The target is a NinX family phage protein from Pseudomonas.

Target sequence: MTQATTVTIVVETAELQGAALDWAVAQVVGDRVQILDGGRVHHVDSHGHVESRYQPSTSWSQAGRLMDTHIKRMGDCGEPVAGWDAIPEGKQCFAIAHNGEFATGPTTRVAACRAVVLANLGGTIEVPASLVKP

Starting minibinder: MKKMYYFIRNKETGKIFPPVSEEEQAKEIVKVANPEKYEIVGVLEELLKKSYEELTEEEKKYLLEYLKGYVGDYAFLKELIKKLQ

Folding the sequences together gives this model.
């Protein structure tokens, strides 16, 4: 087989999370990654060997390079909104990419990753369906 | 003094993001990002705390006009917008 058929779905960039967000970041920055069973994204070295988990949205060590090179401003949004009776919104963070694109997320890592993807790939993105949990 | 929340709205798409609690921070965000593209929508905390049945028709119209593009984790706001359409 010379090419696998990959089912994709369209996701709003501002709502990307988890492995789908991590995968999208890799497309922007050119990191070599592979999707493994269970929808996990992993680094791949220059020789094609699968390495550790690729997760800039949840790893400070992996996110730091993005923040240094792609992010103009980031921070927290202050006090969480007191919830309407059913669903309080938790703490939010924001990030602004160098081109001015604005994103939010529950952590600065997530906000920064979303801003980077938004700035480079636009407001929607096709992601492999295996990366989006039901 | 009544507490307000300041939502950032993309004027081009109508998409609106989770709010910040401080007006000066919202102003700085818009300035740093792009004031031609983003704007601030201020909403009183008391309106965000009301149930659908507690809102006046004028309050429902206000929330719908300014917050209808919200797609975040505010499930209640999504239901409010659905009921108002």
């Amino acid at each position: 087989m010379t090419q696998a058929t990959t089912v994709t779905i369209v996701v709003e960039t501002a709502e990307l999370q988890g492995a789908a967000l991590d995968w999208a970041v890799a497309q922007v920055v050119g990191d070599r990654v592979q999707i493994l069973d269970g929808g996990r994204v992993h680094h791949v070295d220059s020789h094609g060997h699968v390495e550790s988990r690729y997760q800039p949205s949840t790893s400070w060590s992996q996110a730091g390079r993005l923040m240094d090179t792609h992010i103009k401003r980031m921070g927290d949004c202050g006090e969480p909104v007191a919830g309407w009776d059913a669903i309080p919104e938790g703490k939010q963070c924001f990030a602004i990419a160098h081109n001015g694109e604005f994103a939010t997320g529950p952590t600065t890592r997530v906000a920064a990753c979303r801003a980077v993807v938004l700035a480079n790939l636009g407001g929607t993105i096709e992601v492999p369906a295996s990366l989006v949990k039901p | 003094m009544k507490k307000m929340y300041y939502f950032i709205r993309n004027k081009e798409t109508g998409k609106i993001f989770p709010p910040v609690s401080e007006e000066e921070q919202a102003k700085e965000i818009v300035k740093v990002a792009n004031p031609e593209k983003y704007e601030i929508v201020g909403v009183l905390e008391e309106l965000l705390k009301k149930s659908y049945e507690e809102l006046t028709e004028e309050e429902k119209k206000y929330l719908l006009e300014y917050l209808k593009g919200y797609v975040g984790d505010y499930a209640f706001l999504k239901e409010l917008i659905k009921k108002l359409q």

All structures and changes in binding described here are computed predictions, not measurements.

## Ile8Ala/Ala33Tyr

Q: Is the Ile8Ala/Ala33Tyr variant predicted to bind at least as well as the template, here the starting design?

A: No, it falls far short. In the template, binder Ile8 rests against target Phe102, and binder Ala33 against target Ile96. The variant cannot be placed reliably. A cavity at position 8, crowding at 33, or both could be responsible.

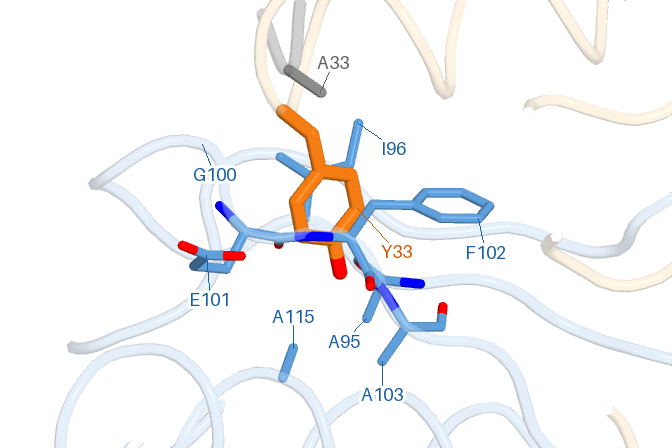
Ala33Tyr overlaid on the template's pose near target Ile96, Gly100 and Phe102, with the old side chain gray, the new one orange and target residues blue. The close-ups each come from a single predicted structure, whose polar contacts are dashed; some don't hold up in repeat predictions, and the text doesn't count them.

## Pro18Arg/Glu28Trp

Q: Would Pro18Arg/Glu28Trp be a step backward?

A: Yes, predicted binding worsens. Binder loop position 18 keeps target Gln92 but trades Thr104 for Lys91. Binder Trp28 lies against target Arg73 and Phe94, giving up glutamate's salt bridge to that arginine. Binder Ser21 also loses its hydrogen bonds to the target backbone. Either change could be at fault.

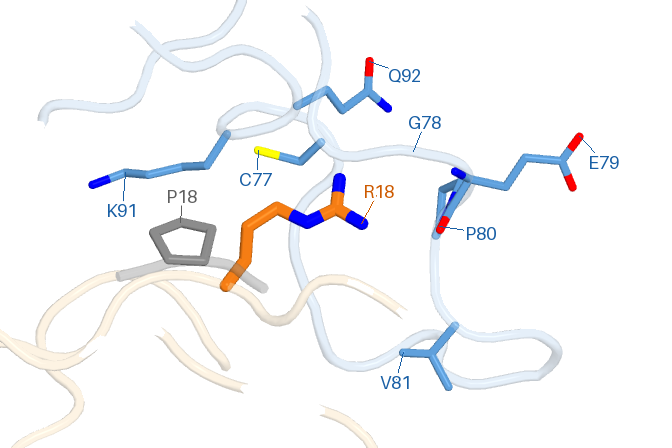
Pro18Arg beside target Val81, Lys91 and Gln92.

## Lys49Gly

Q: What effect does Lys49Gly have on affinity?

A: No discernible effect is predicted, and the template stays. Lys49, in the binder's second helix, only grazes target Ala82 and Trp84, so there seems little to lose when glycine drops those contacts.

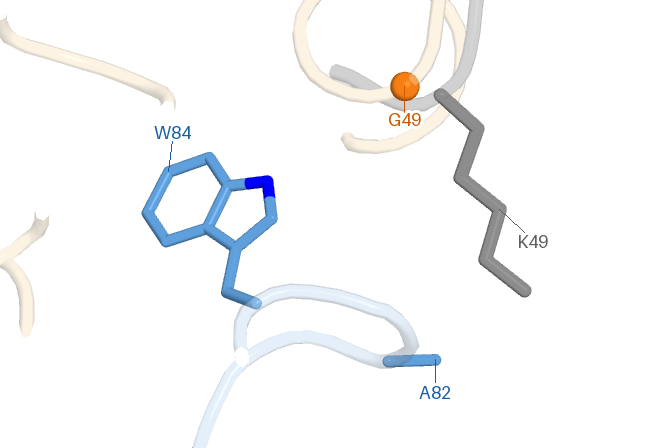
Lys49Gly near target Ala82 and Trp84.

## Lys3Arg/Leu48Asp

Q: Is binding diminished in the Lys3Arg/Leu48Asp variant?

A: Yes, modelled binding is diminished. Binder position 3 loses its salt bridge to target Glu79. Binder Asp48 still touches and hydrogen-bonds to target Trp84, but puts a charge where leucine offers a nonpolar surface. Both changes may carry a cost.

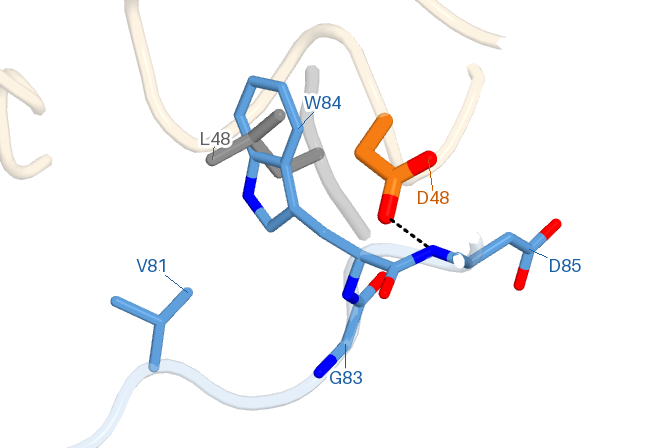
Leu48Asp beside target Val81, Trp84 and Asp85.

## Lys49Gly/Phe76Tyr

Q: Does Lys49Gly/Phe76Tyr clear the bar set by the template?

A: Yes, it surpasses it in predicted binding and becomes the template. Binder Tyr76 leans on target Trp84, as phenylalanine does. Elsewhere, binder Pro19, Asp73 and Tyr74 gain contacts with target Trp84, Gln92 and Pro80, respectively. Since Lys49Gly alone is neutral, Phe76Tyr probably supplies the gain, at least alongside that glycine.

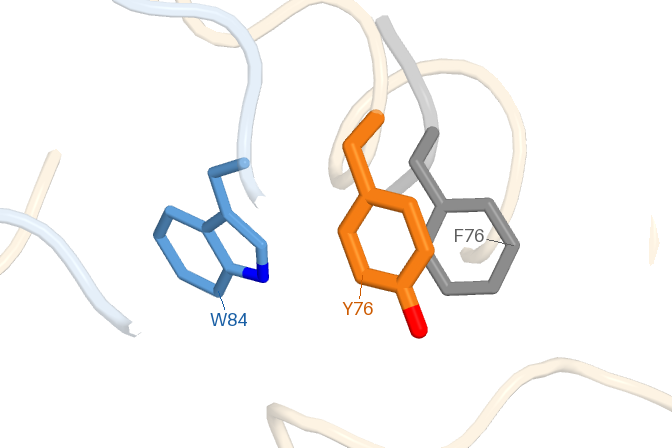
Phe76Tyr at target Trp84, with the old binder overlaid on the new pose.

## Ala75Lys

Q: Would Ala75Lys set the binder back?

A: No, it is a predicted step forward and joins the template. Ala75, in the binder's fourth helix, just brushes target Asp85, and lysine finds no lasting partner. Longer-range attraction to that acidic residue is conceivable, but the contacts do not explain the gain.

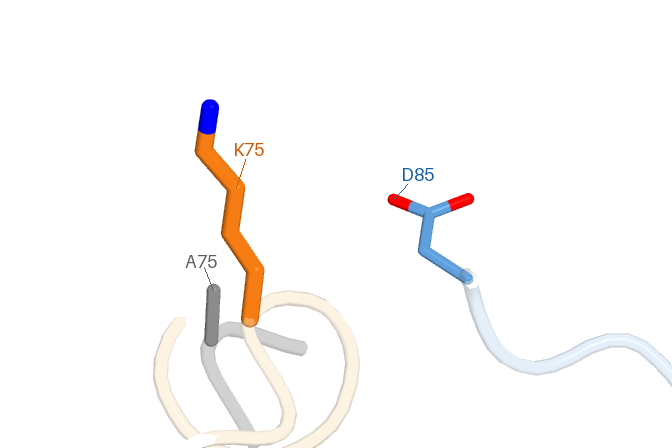
Ala75Lys near target Asp85.

## Phe17Ser/Pro19Ile

Q: How does Phe17Ser/Pro19Ile affect affinity?

A: Predicted affinity drops sharply. Binder Phe17 covers target Ala14 and Phe102, whereas the small, polar serine hardly reaches the surface. Binder position 19 loses target Trp84, and binder Ser21 loses its backbone hydrogen bond to target Cys77. Lost nonpolar contact and a looser loop may both contribute.

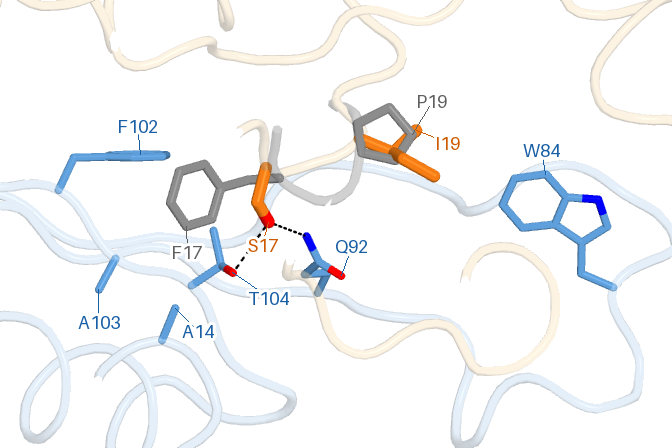
Phe17Ser/Pro19Ile among target Ala14, Trp84, Phe102 and Thr104.

## Tyr5Trp

Q: Does Tyr5Trp diminish binding?

A: Yes, it is predicted to. Tyr5, on the binder's first strand, sits against target Pro80 and Val81 and hydrogen-bonds to the proline's backbone. Tryptophan keeps the packing and adds target Glu79, but loses the bond. Extra surface apparently cannot replace a well-placed hydroxyl.

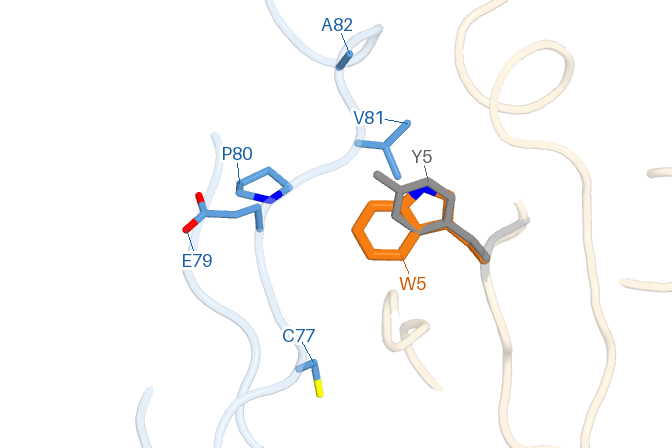
Tyr5Trp against target Glu79, Pro80 and Val81.

## Phe17Leu/Asp73Tyr

Q: Does Phe17Leu/Asp73Tyr at least match the template?

A: No, predicted binding falls far short, and no dependable complex emerges. The changes remove the binder ring that meets target Ala14 and Phe102, and the carboxylate that hydrogen-bonds to target Gln92. Their effects cannot be separated.

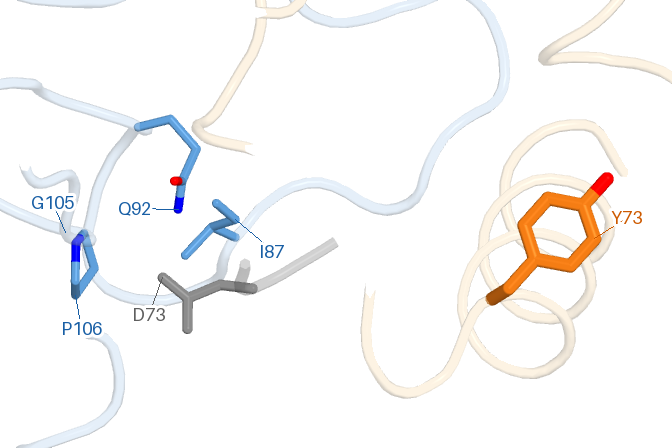
Asp73Tyr overlaid on the template's pose near target Ile87, Gln92 and Pro106.

## Tyr5Phe

Q: Is Tyr5Phe a step backward?

A: Yes, computed binding worsens. The ring still meets target Pro80 and Val81, but the hydrogen bond to their loop disappears, as does the one between binder Asp73 and target Gln92. Together with Tyr5Trp, this points to the hydroxyl as important.

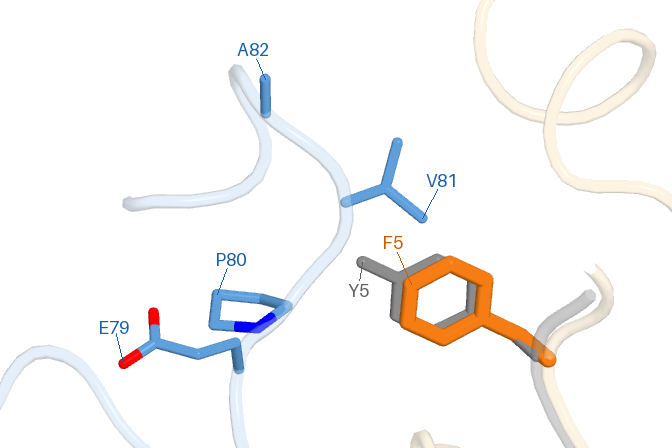
Tyr5Phe against target Pro80 and Val81.

## Tyr38Phe

Q: What does Tyr38Phe do to affinity?

A: Predicted affinity decreases. Tyr38, on the binder's second strand, hydrogen-bonds to target Glu101 and the backbone of target Phe102. Phenylalanine retains only the packing against Phe102, suggesting that this hydroxyl also helps anchor the binder.

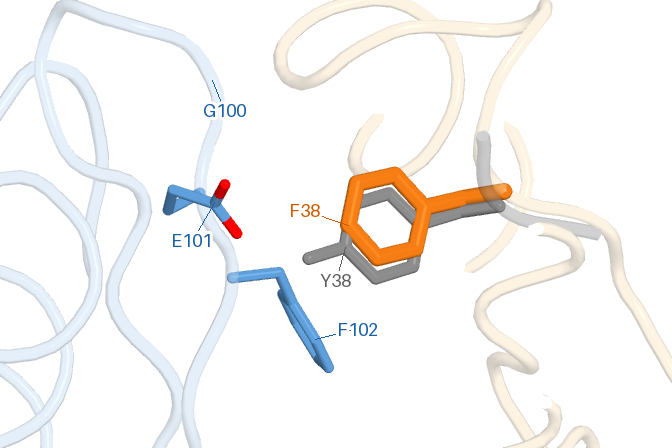
Tyr38Phe beside target Glu101 and Phe102.

## Gln25Leu

Q: Is binding weakened in the Gln25Leu variant?

A: No, predicted binding is enhanced, and this becomes the template. Gln25, in the binder's first helix, hydrogen-bonds to the backbone of target Asp76. Leucine instead nestles against target Cys77 and Phe94. Covering this nonpolar patch seems worth more than a bond that water could also supply.

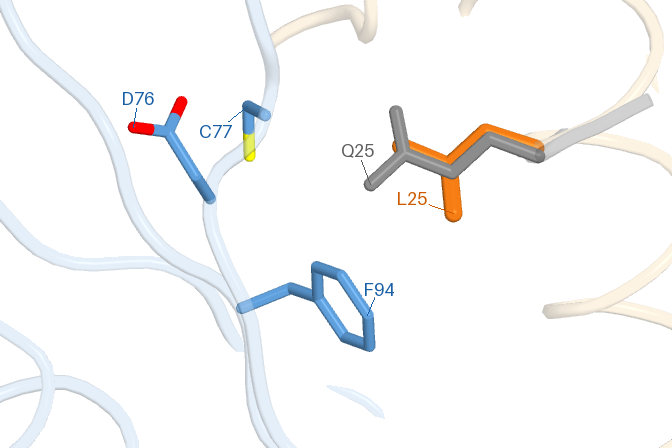
Gln25Leu among target Asp76, Cys77 and Phe94.

## Leu77Lys

Q: Does Leu77Lys meet the template's standard?

A: No, it falls far below in predicted binding. Binder Leu77 only skims target Trp84, and lysine makes no steady contact. However, binder Leu48 and Gly72 lose backbone hydrogen bonds to target Trp84 and Glu15, respectively. The leucine may support the fold that positions those residues.

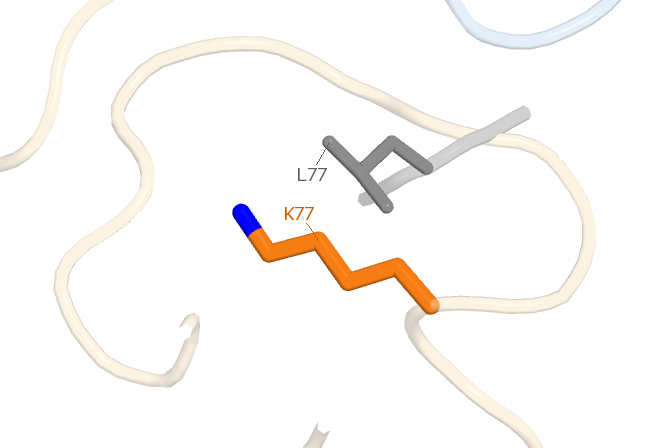
Leu77Lys, with the old binder overlaid on the new pose and no target residue close enough to draw.

## Lys15Leu/Lys37Leu

Q: Would the binder lose ground with Lys15Leu/Lys37Leu?

A: Yes, modelled binding worsens greatly. The binder's Lys15 and Lys37 form salt bridges with target Glu12 and Glu101, respectively, and leucine can replace neither. Charge pairing probably matters, though the share of each bridge is unknown.

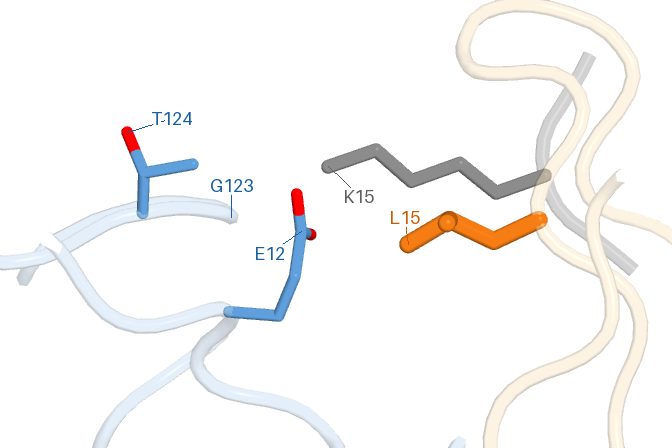
Lys15Leu near target Glu12, Gly123 and Thr124.

## Phe17Val/Tyr76Trp

Q: How does affinity respond to Phe17Val/Tyr76Trp?

A: Predicted affinity increases, and both changes enter the template. Binder Val17 lets go of target Ala14 but keeps Phe102, so a ring is not essential here. Binder Tyr76 only grazes target Trp84 in the outgoing template, while the larger tryptophan engages both Trp84 and Ile87. That wider contact may help, but neither change is tested alone.

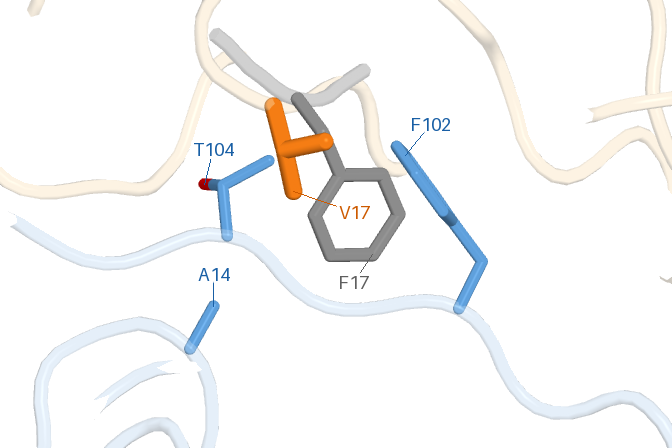
Phe17Val near target Ala14, Phe102 and Thr104.

## Ala33Thr

Q: Is binding diminished by Ala33Thr?

A: Yes, severely in the prediction, which gives no trustworthy placement. Binder Ala33 fits against target Ile96 and Gly100, where a branched, polar threonine probably lacks room. The earlier variant containing Ala33Tyr is consistent with such a size limit.

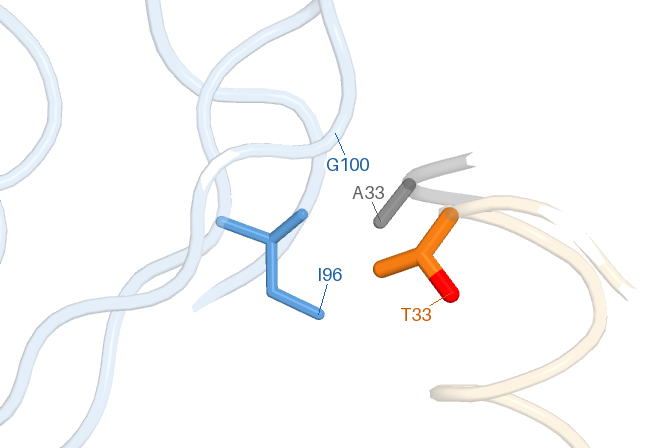
Ala33Thr against target Ile96 and Gly100.

## Glu28Trp

Q: Is Glu28Trp on its own at least as good as the template?

A: No, predicted binding falls far short, and the binder's position becomes uncertain. Losing the salt bridge to target Arg73 is a likely cause. Pro18Arg/Glu28Trp loses it too, with a milder setback, but has a second change and an earlier template.

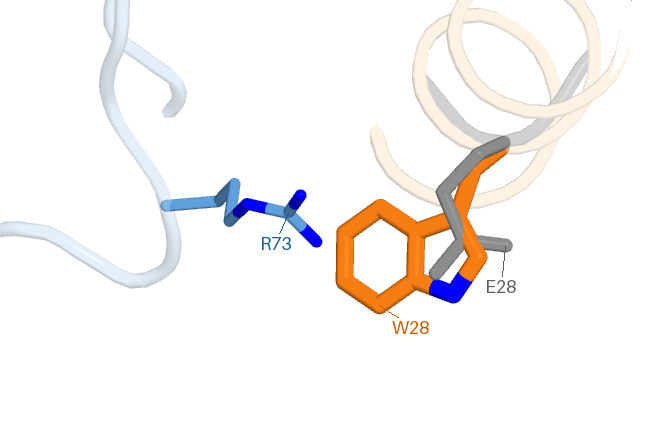
Glu28Trp beside target Arg73.

## Val20Gln/Lys37Arg

Q: Would Val20Gln/Lys37Arg move the design backward?

A: Yes, predicted binding worsens greatly, leaving no reliable complex. Binder Val20 rests on target Cys77, a nonpolar contact that glutamine may suit poorly. Arginine keeps the charge that binder Lys37 offers target Glu101, but alters its geometry. Either change could be responsible.

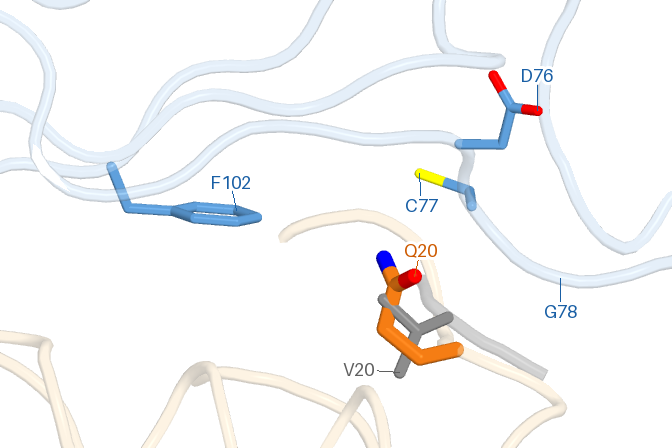
Val20Gln near target Asp76, Cys77 and Phe102.

## What the target wants

The best design overall is the final template: MKKMYYFIRNKETGKIVPPVSEEELAKEIVKVANPEKYEIVGVLEELLGKSYEELTEEEKKYLLEYLKGYVGDYKWLKELIKKLQ

It carries Phe17Val/Gln25Leu/Lys49Gly/Ala75Lys/Phe76Trp and is predicted to bind far better than the start.

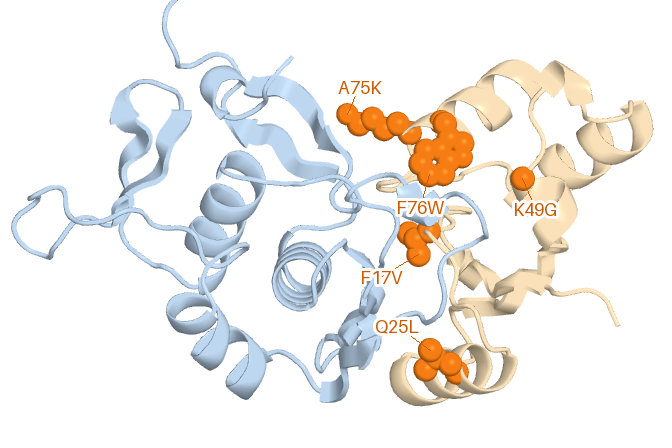
The final complex, with the target pale blue, the binder pale orange and side chains that differ from the start as orange spheres.

The predictions favor nonpolar side chains over target Cys77, Phe94, Ile96 and Phe102, supplied by binder Ile8, Val17, Val20, Leu25, Ile29 and Val32, with a small alanine at 33. Around target Trp84, they favor binder Leu48 and a large aromatic at 76, perhaps supported by Leu77.

They also favor specific polar partners. Binder Tyr5 and Tyr38 offer hydroxyls to the target's Pro80 backbone and its Glu101 and Phe102, respectively. Binder Lys15, Glu28 and Lys37 pair in turn with target Glu12, Arg73 and Glu101. Lysine is preferred to alanine at binder position 75, for no clear structural reason.

The predictions disfavor enlarging binder position 33, removing those hydroxyls or salt bridges, and placing a charge at 77 or possibly 48.